# A helical minibinder against a fungal gamma-glutamylcyclotransferase

The surface this binder covers is a patch of helices and loops on a gamma-glutamylcyclotransferase from Physalacriaceae, mixing exposed hydrophobic side chains with charged ones. Every structure and binding effect described here is computed, and none has been measured.

Target sequence: MTEIATFYFAYGSNLWREQMNLRCPENNFLGVGLLKEWRWFINKRGYANVVPSKEAGDDVYGFLYKINTKDEDVLDVYEGVPTSYQKKILPVTLLRTDGKDDKIIHCLVYVDTERVLDSIPKDEYIERMNKGITDAVKEGVPKDYIDKYLRQYIPDEH

Starting binder, 78 residues: GSARLERRSREALDAFSDPFEARAALFAVAYAIRALRSRGDSRRKYRRYFRKQLRYASRVLDPSNPAARRLLRELRQQ

Predicted structure:
Amino acid sequence: MTEIATFYFAYGSNLWREQMNLRCPENNFLGVGLLKEWRWFINKRGYANVVPSKEAGDDVYGFLYKINTKDEDVLDVYEGVPTSYQKKILPVTLLRTDGKDDKIIHCLVYVDTERVLDSIPKDEYIERMNKGITDAVKEGVPKDYIDKYLRQYIPDEH
Amino acid sequence: GSARLERRSREALDAFSDPFEARAALFAVAYAIRALRSRGDSRRKYRRYFRKQLRYASRVLDPSNPAARRLLRELRQQ
């Protein structure tokens, strides 16, 4: 079987591996990635977004997945393409834990280029993001990143 | 009640020049108001979110800003 594969960088609720497995059943989790010189926030729709940032230290941690065309089509529906989010191909650094050098991979990233002002998250999104944060910390996303960028928007549910 | 808090928060938001402070204040107030307007499990949820965001706002708001001091006093009484 030969099919075209896409590398996908998730920074929102698809950090929750269970949700990602339901949406994209043939995904292959590659590890933690770093989208450098971008800033995480909650947009006016109440969902995660990223914008370019020149501020020192502004980077976005997330998960890299390898997905096939079928899974990408399903994901485009969940992301409301093109109205809610637009697709971009951006360089993402795959952070290696096996002693090998980090790699830059050109990944699909869903970005809302129209709603760049921040807002309070949707209630249901808070629950999904907290599950995603649990998975992100387990996979090695730094707690300092979570505390600095995500927790100003996403209350901890403990 | 919630109308007084809403009015006081609007006045305070006009006094913040730092968008980071404004955001922290806005979110704490928003959850306080939602808690006041909710019952049962929803009220308990919004009370929890409020406490978390109040703690966060207490760390980031500038205590030398009179508007921040007034708002924090009001929120701590909720």
């Amino acid at each position: 079987m030969t099919e075209i594969a896409t590398f996908y960088f998730a920074y929102g609720s698809n950090l929750w591996r269970e949700q990602m497995n339901l949406r994209c059943p043939e995904n292959n989790f590659l590890g933690v990635g770093l989208l450098k010189e971008w800033r995480w926030f909650i947009n006016k729709r109440g969902y995660a977004n990223v914008v370019p940032s020149k501020e020192a230290g502004d980077d976005v941690y997330g998960f890299l997945y390898k997905i096939n065309t079928k899974d990408e089509d399903v994901l485009d529906v969940y992301e409301g393409v093109p109205t809610s989010y637009q697709k971009k191909i951006l360089p993402v650094t795959l952070l290696r834990t096996d002693g090998k050098d980090d790699k830059i991979i050109h990944c699909l990233v869903y970005v809302d280029t129209e709603r760049v002002l921040d807002s309070i998250p949707k209630d249901e999104y808070i629950e999904r993001m907290n599950k995603g944060i649990t998975d992100a910390v387990k996979e090695g996303v730094p707690k300092d990143y979570i505390d600095k960028y995500l927790r100003q928007y996403i209350p901890d549910e403990h | 009640g919630s109308a007084r808090l809403e009015r006081r928060s609007r006045e305070a938001l006009d006094a913040f020049s730092d968008p980071f402070e404004a955001r922290a204040a806005l979110f704490a107030v928003a959850y306080a108001i939602r808690a006041l307007r909710s019952r049962g499990d929803s009220r308990r949820k919004y009370r929890r979110y409020f406490r978390k965001q109040l703690r966060y706002a207490s760390r980031v708001l500038d205590p030398s800003n009179p508007a921040a001091r007034r708002l924090l006093r009001e929120l701590r009484q909720q």

The patch has two main stretches, target D118 to I126 and target D147 to H158. The binder meets them with helix 2 (F20, R23, F27, Y31, R34) and helix 3 (K45, Y46, Y49, K52, Q53, Y56). Each round makes one or more replacements in the parent, the best design so far. Replacements always refer to the binder.

## Position 23 and the edge of helix 3

Round 1. My read on R23→W is a large predicted loss in affinity. In the parent, R23 forms a salt bridge with target D118, hydrogen-bonds to Q152 and lies against Q152 and Y153. Tryptophan has neither the charge nor the flexibility of arginine, which may be why the variant finds no reliable placement on the target.

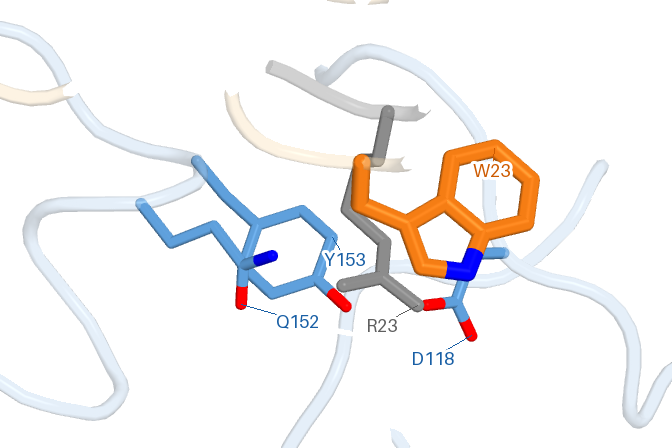
R23→W beside target D118, Q152 and Y153, with the old side chain gray, the new one orange and target residues blue. Only one of the repeated predictions is pictured each time, with dashes for its possible hydrogen bonds; some don't hold up in repeat predictions, and the text doesn't count them.

Round 2. If A28→V/K52→R/R69→Q is made, predicted binding is comparable to the parent's. Positions 28 (helix 2) and 69 (helix 4) make no lasting contact before or after. R52 keeps the lysine's contact with target D156 and adds hydrogen bonds to the backbone of D156 and H158, with no net benefit.

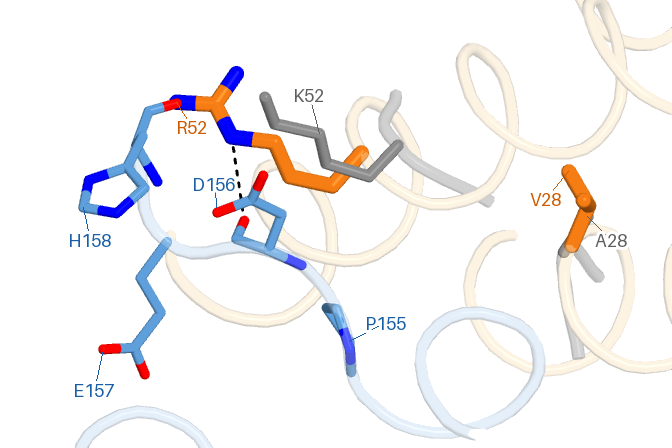
K52→R and A28→V, with target P155, D156, E157 and H158.

Round 3. The R48→N variant is expected to bind about as strongly as the parent. Neither side chain at this helix 3 position holds the target steadily, so the charge seems dispensable. K52 also slips off target D156 at no apparent cost.

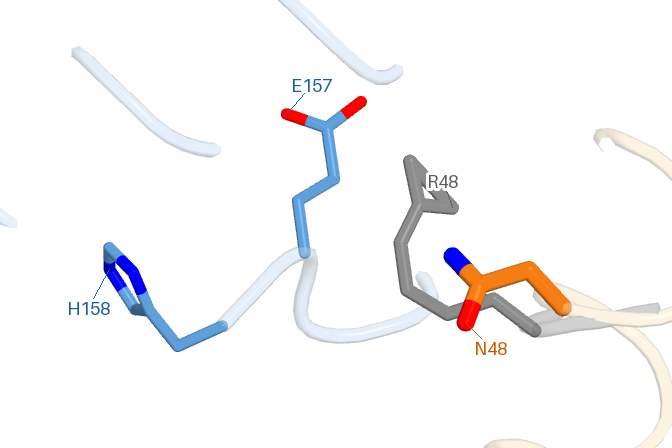
R48→N, with target E157 and H158.

## Contacts across helices 2 and 3

Round 4. Swapped into the parent, R23→L/Y46→R/Y56→N sharply impairs modelled binding. The replacements remove the R23 salt bridge, the Y46 hydroxyl that bonds to target D123, and the Y56 ring that rests on target Q152. No dependable complex emerges, and the blame cannot be divided.

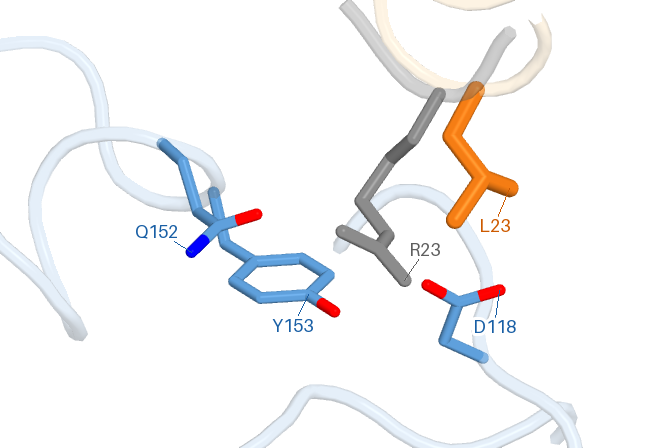
R23→L, laid onto the parent's pose, with target D118, Q152 and Y153.

Round 5. I read R23→H/R34→A/Y49→F as a steep drop in predicted affinity. The parent's two arginines pair with target D118 and D123, while Y49 covers I126 and P155 and hydrogen-bonds to E157. Mostly neutral histidine, short alanine and hydroxyl-free phenylalanine are poor substitutes for those polar links, which could explain why the binder's placement becomes uncertain.

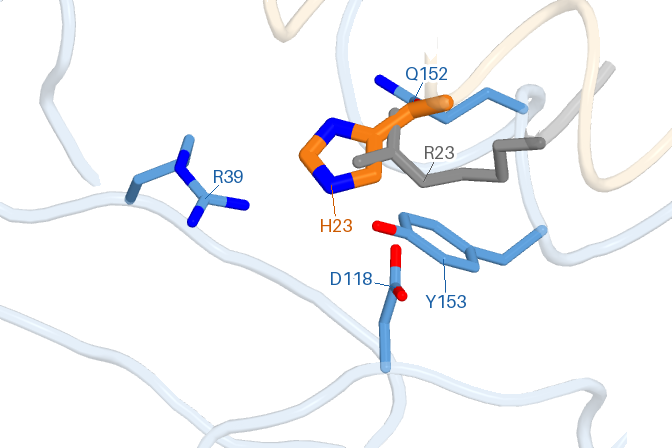
R23→H, with target R39, D118, Q152 and Y153.

Round 6. With G1→S/K45→R/K52→R, binding is predicted to stay much the same. Position 1 stays clear of the target, and R45 preserves the lysine's salt bridge with target D123, so either basic residue appears to serve. R52 adds contact with target P155 and a hydrogen bond to the D156 backbone, again without an overall gain.

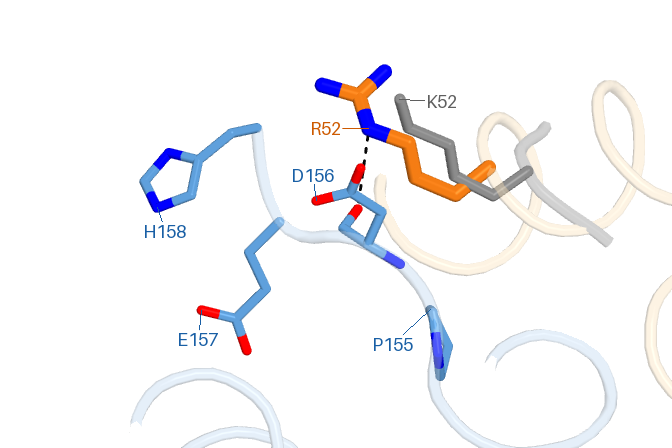
K52→R, with target P155, D156, E157 and H158.

Round 7. In the model, R34→I/K45→Y/Y56→S binds far less strongly than the parent. Both salt bridges to target D123 are removed, along with the ring against Q152, and the binder has no settled position. Leaving the aspartate without a positive partner is one plausible cause.

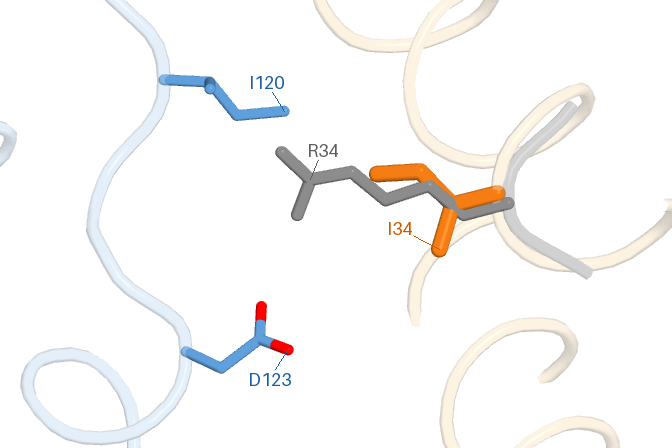
R34→I, laid onto the parent's pose, with target I120 and D123.

Round 8. Introducing Y31→D/Y46→L/Q53→M greatly weakens computed binding. Y31 lies against target I120 and P155, a hydrophobic spot ill suited to aspartate. Leucine and methionine also cannot reproduce the hydrogen bonds from Y46 to target D123 and from Q53 to the Q152 backbone. Any of these could account for the lack of a credible complex.

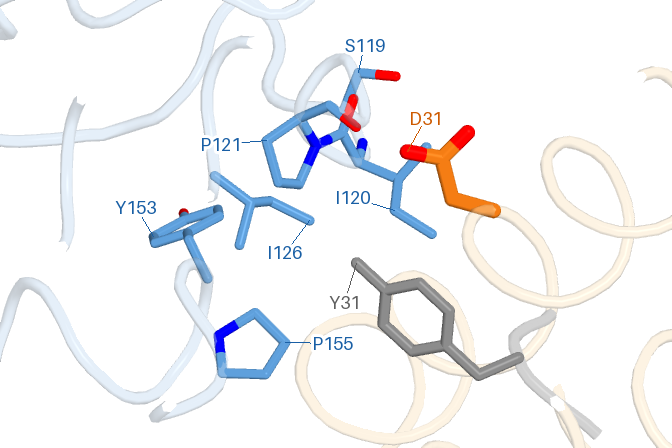
Y31→D, laid onto the parent's pose, with target residues including I120, Y153 and P155.

Round 9. My read on R48→I/Y49→H/Y56→F is a much lower predicted affinity. No trustworthy pose remains. Since R48 has no steady contact, suspicion falls on the tyrosines: histidine offers a smaller, more polar ring to target I126 and P155, and phenylalanine removes the hydroxyl from the ring beside Q152.

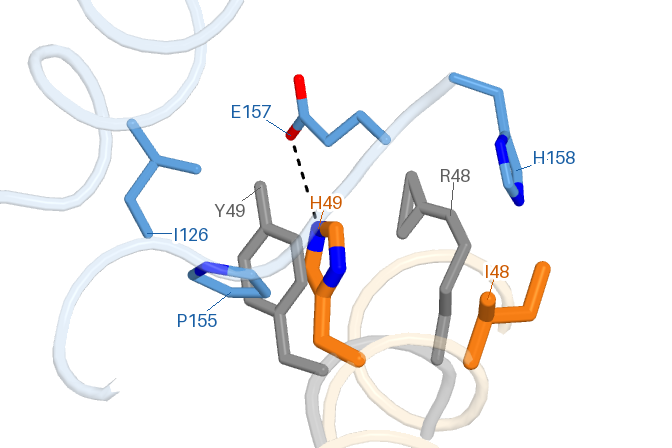
Y49→H and R48→I, with target I126, P155, E157 and H158.

Round 10. If R48→L/Q53→W/Y56→S is made, binding is expected to be far poorer. Position 48 is outside the steady interface, but tryptophan brings bulk where Q53 reaches the target's Q152 backbone and P155, while serine removes the ring next door. Crowding, a gap or both may leave the binder unable to dock convincingly.

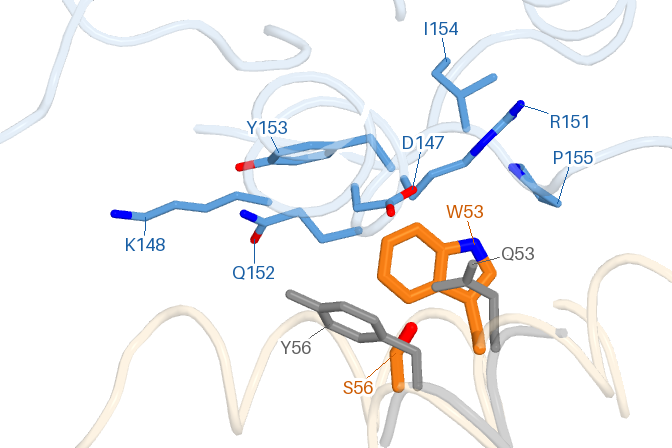
Q53→W and Y56→S, laid onto the parent's pose, with target residues including R151, Q152 and P155.

Round 11. The F27→D/R34→F/Y56→F variant appears, by prediction, to bind much less strongly than the parent. F27 nestles among target S119, I120, Q152 and Y153, where a buried charge would probably be costly. The R34 salt bridge and Y56 hydroxyl go too, so the unresolved pose cannot be traced to one change.

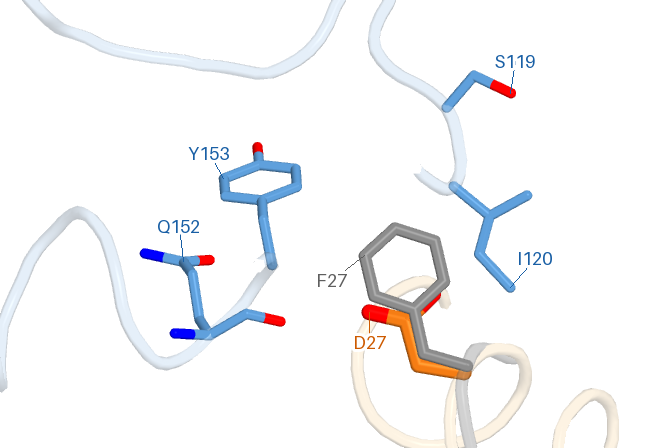
F27→D, laid onto the parent's pose, with target S119, I120, Q152 and Y153.

## Positions 56 and 48 on helix 3

Round 12. Placed in the parent, Y56→E severely impairs predicted binding. This single replacement is enough to leave the complex ill defined. The likely reason is the loss of the tyrosine against target Q152, perhaps aggravated by a new negative charge near target D147.

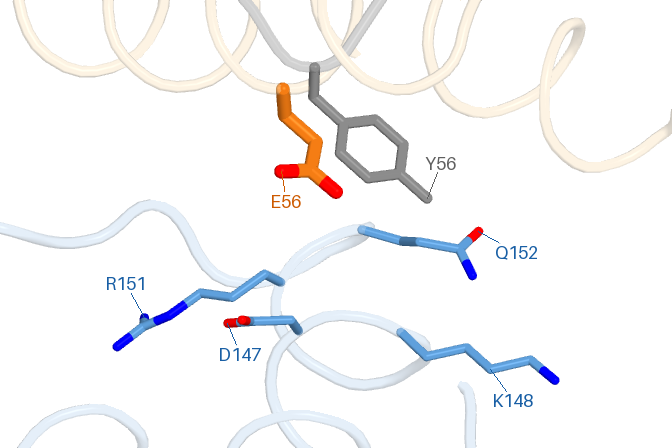
Y56→E, with target D147, K148, R151 and Q152.

Round 13. I read R48→K as making no real difference to predicted affinity. The lysine only grazes target E157, where arginine had no steady contact. As in round 3, the position looks peripheral.

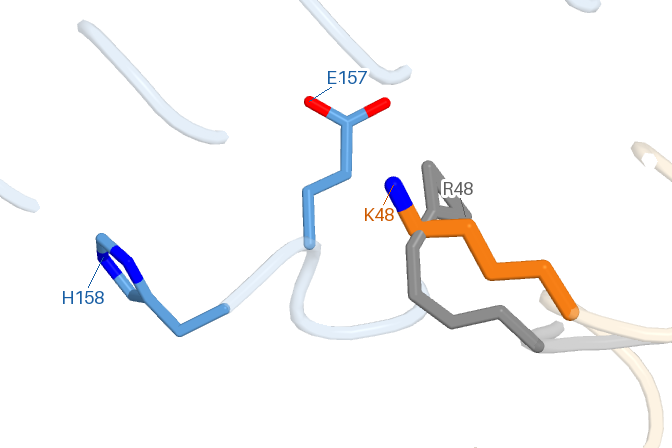
R48→K, with target E157 and H158.

## Helix 2 and the surface around target I120

Round 14. With F20→Y/Y31→R/R34→Q, binding is predicted to be poorer. A hydroxyl joins the ring beside target Q152, a charged side chain replaces the ring on I120 and P155, and glutamine gives up the salt bridge to D123. The pose is too uncertain to show which matters most.

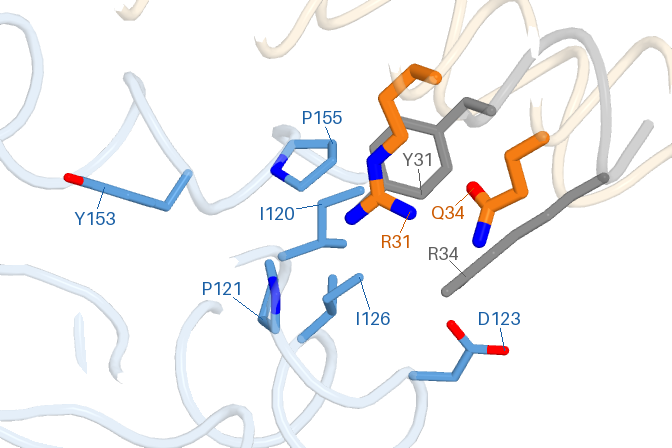
Y31→R and R34→Q, with target residues including I120, D123 and P155.

Round 15. The F27→L variant is predicted to bind far more strongly than the parent. Leucine keeps the contacts with target S119, Q152 and Y153 but lets go of I120. Elsewhere, Y31 gains a hydrogen bond to the target's Y153 backbone, K52 gains a salt bridge with D156, and R23 loses its hydrogen bond to Q152 while coming against target R39. A smaller side chain that is still hydrophobic may let the helices seat better. This variant becomes the parent.

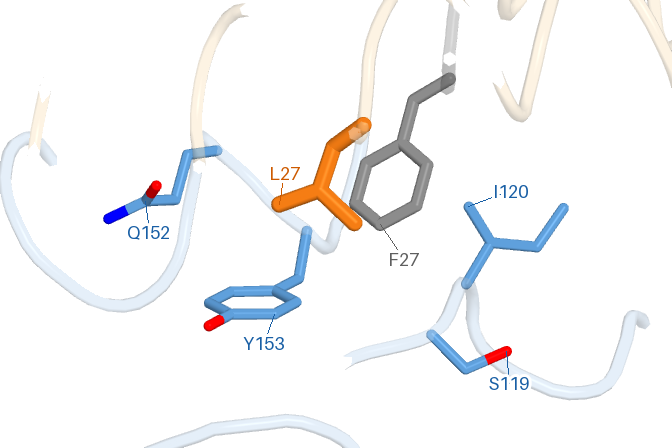
F27→L, with target S119, I120, Q152 and Y153.

Round 16. Swapped into the new parent, A30→M badly impairs modelled binding. Alanine only brushes target I120, and with methionine no reliable complex forms. The longer side chain may not fit among its present neighbors, though the contacts do not establish this.

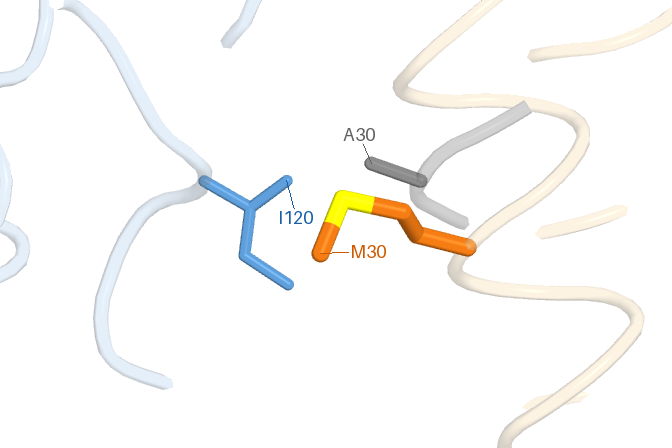
A30→M, with target I120.

Round 17. My read on A30→M/Y31→F/Y46→W is a predicted gain in affinity. M30 now rests against target S119. F31 gives up the tyrosine's hydrogen bond but touches target P121 and Y153 as well as I120 and P155. W46 spreads over target I120, D123 and I126, whereas Y46 in this parent only skims D123. R23 also gains a salt bridge with target E55.

Broader hydrophobic coverage is a reasonable explanation. Because A30→M alone is harmful in the prediction, its effect evidently depends on one or both aromatic replacements, though neither can be credited individually. All three are carried into the parent.

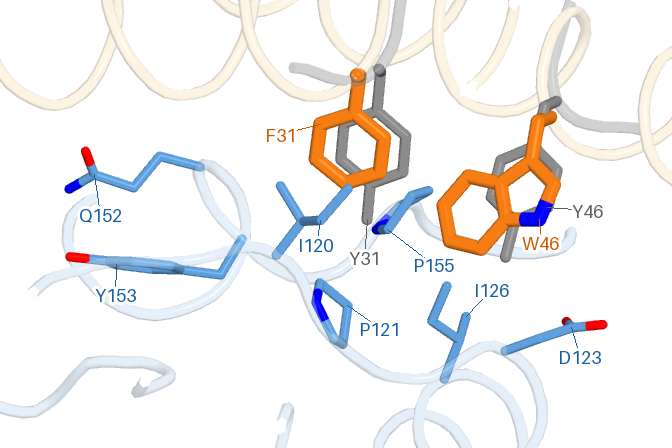
Y31→F and Y46→W, with target residues including I120, P121, D123, I126 and P155.

## The charged rim

Round 18. If K52→R is made in this parent, binding is expected to be poorer. K52 touches target P155 and D156, bonding to both the backbone and the carboxylate of D156. Arginine extends to E157 but loses the salt bridge. A hydrogen bond from the A24 backbone to target Q152 also disappears, as does the contact between F31 and Y153, although M30 gains one with I120. Arginine may have been tolerated in rounds 2 and 6 because the lysine then had no salt bridge to lose.

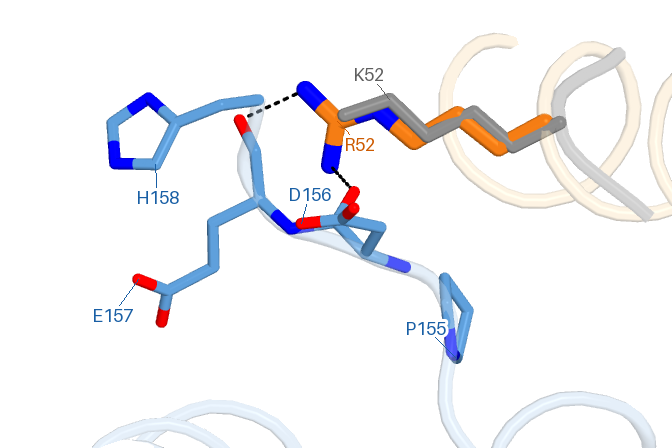
K52→R, with target P155, D156, E157 and H158.

Round 19. The R23→Q/A24→Q/R59→L variant is computed to bind far less strongly than the parent, and it has no dependable pose. It removes the salt bridges from R23 to target E55 and from R59, on helix 3, to target D147. It also enlarges residue 24, whose backbone bonds to target Q152. Any relief from no longer having a positive charge beside target R39 seems outweighed.

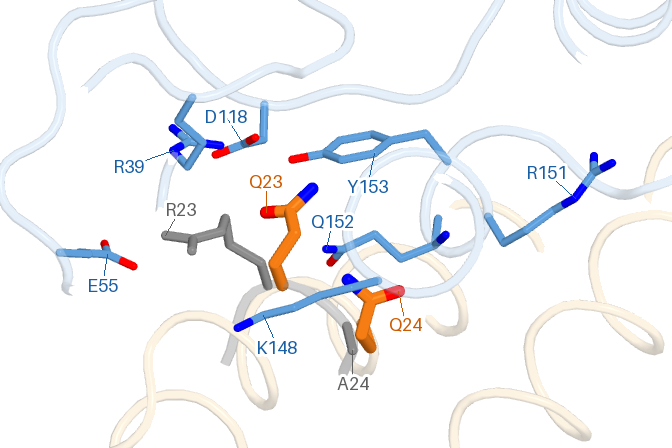
R23→Q and A24→Q, laid onto the parent's pose, with target residues including R39, E55 and Q152.

## What the target asks of a binder

The best design is the round 17 variant, carrying F27→L/A30→M/Y31→F/Y46→W. It is predicted to bind far better than the starting design, with a confidently modelled interface.

Its sequence: GSARLERRSREALDAFSDPFEARAALLAVMFAIRALRSRGDSRRKWRRYFRKQLRYASRVLDPSNPAARRLLRELRQQ

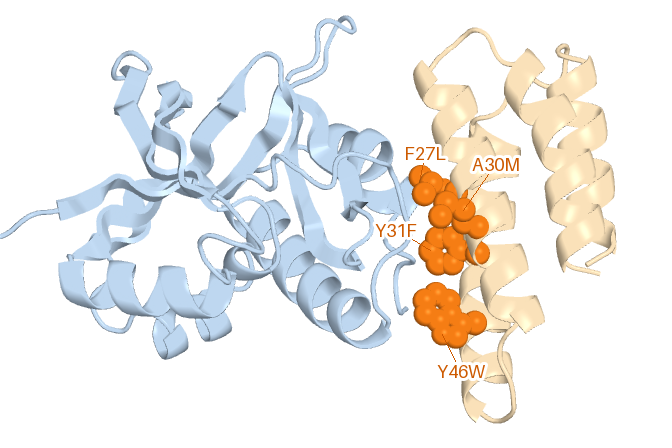
The whole final complex, with the target pale blue, the binder pale orange and side chains that differ from the start as orange spheres.

The predictions favor a well-fitted hydrophobic center. Leucine at binder position 27, against target Q152 and Y153, is the clearest individual gain. F31, W46 and Y49 cover the surface formed by target I120, P121, I126 and P155, with M30 favored only alongside the replacements at 31 and 46.

Around that center, they favor Q53 and Y56 hydrogen-bonding to the target backbone, and positive side chains facing the target's acids: R23 at E55, K45 at D123, K52 at D156 and R59 at D147. The evidence for R23, K52 and Y56 includes single replacements, while that for R34, K45, Y49, Q53 and R59 comes only from combinations. Position 48 accepts asparagine or lysine with little change.

The predictions argue against replacing R23 or Y56, enlarging position 30 on its own, and trading K52 for arginine once its salt bridge has formed. Less directly, they also disfavor putting charges at 27 or 31 and stripping the positive partners from target D123.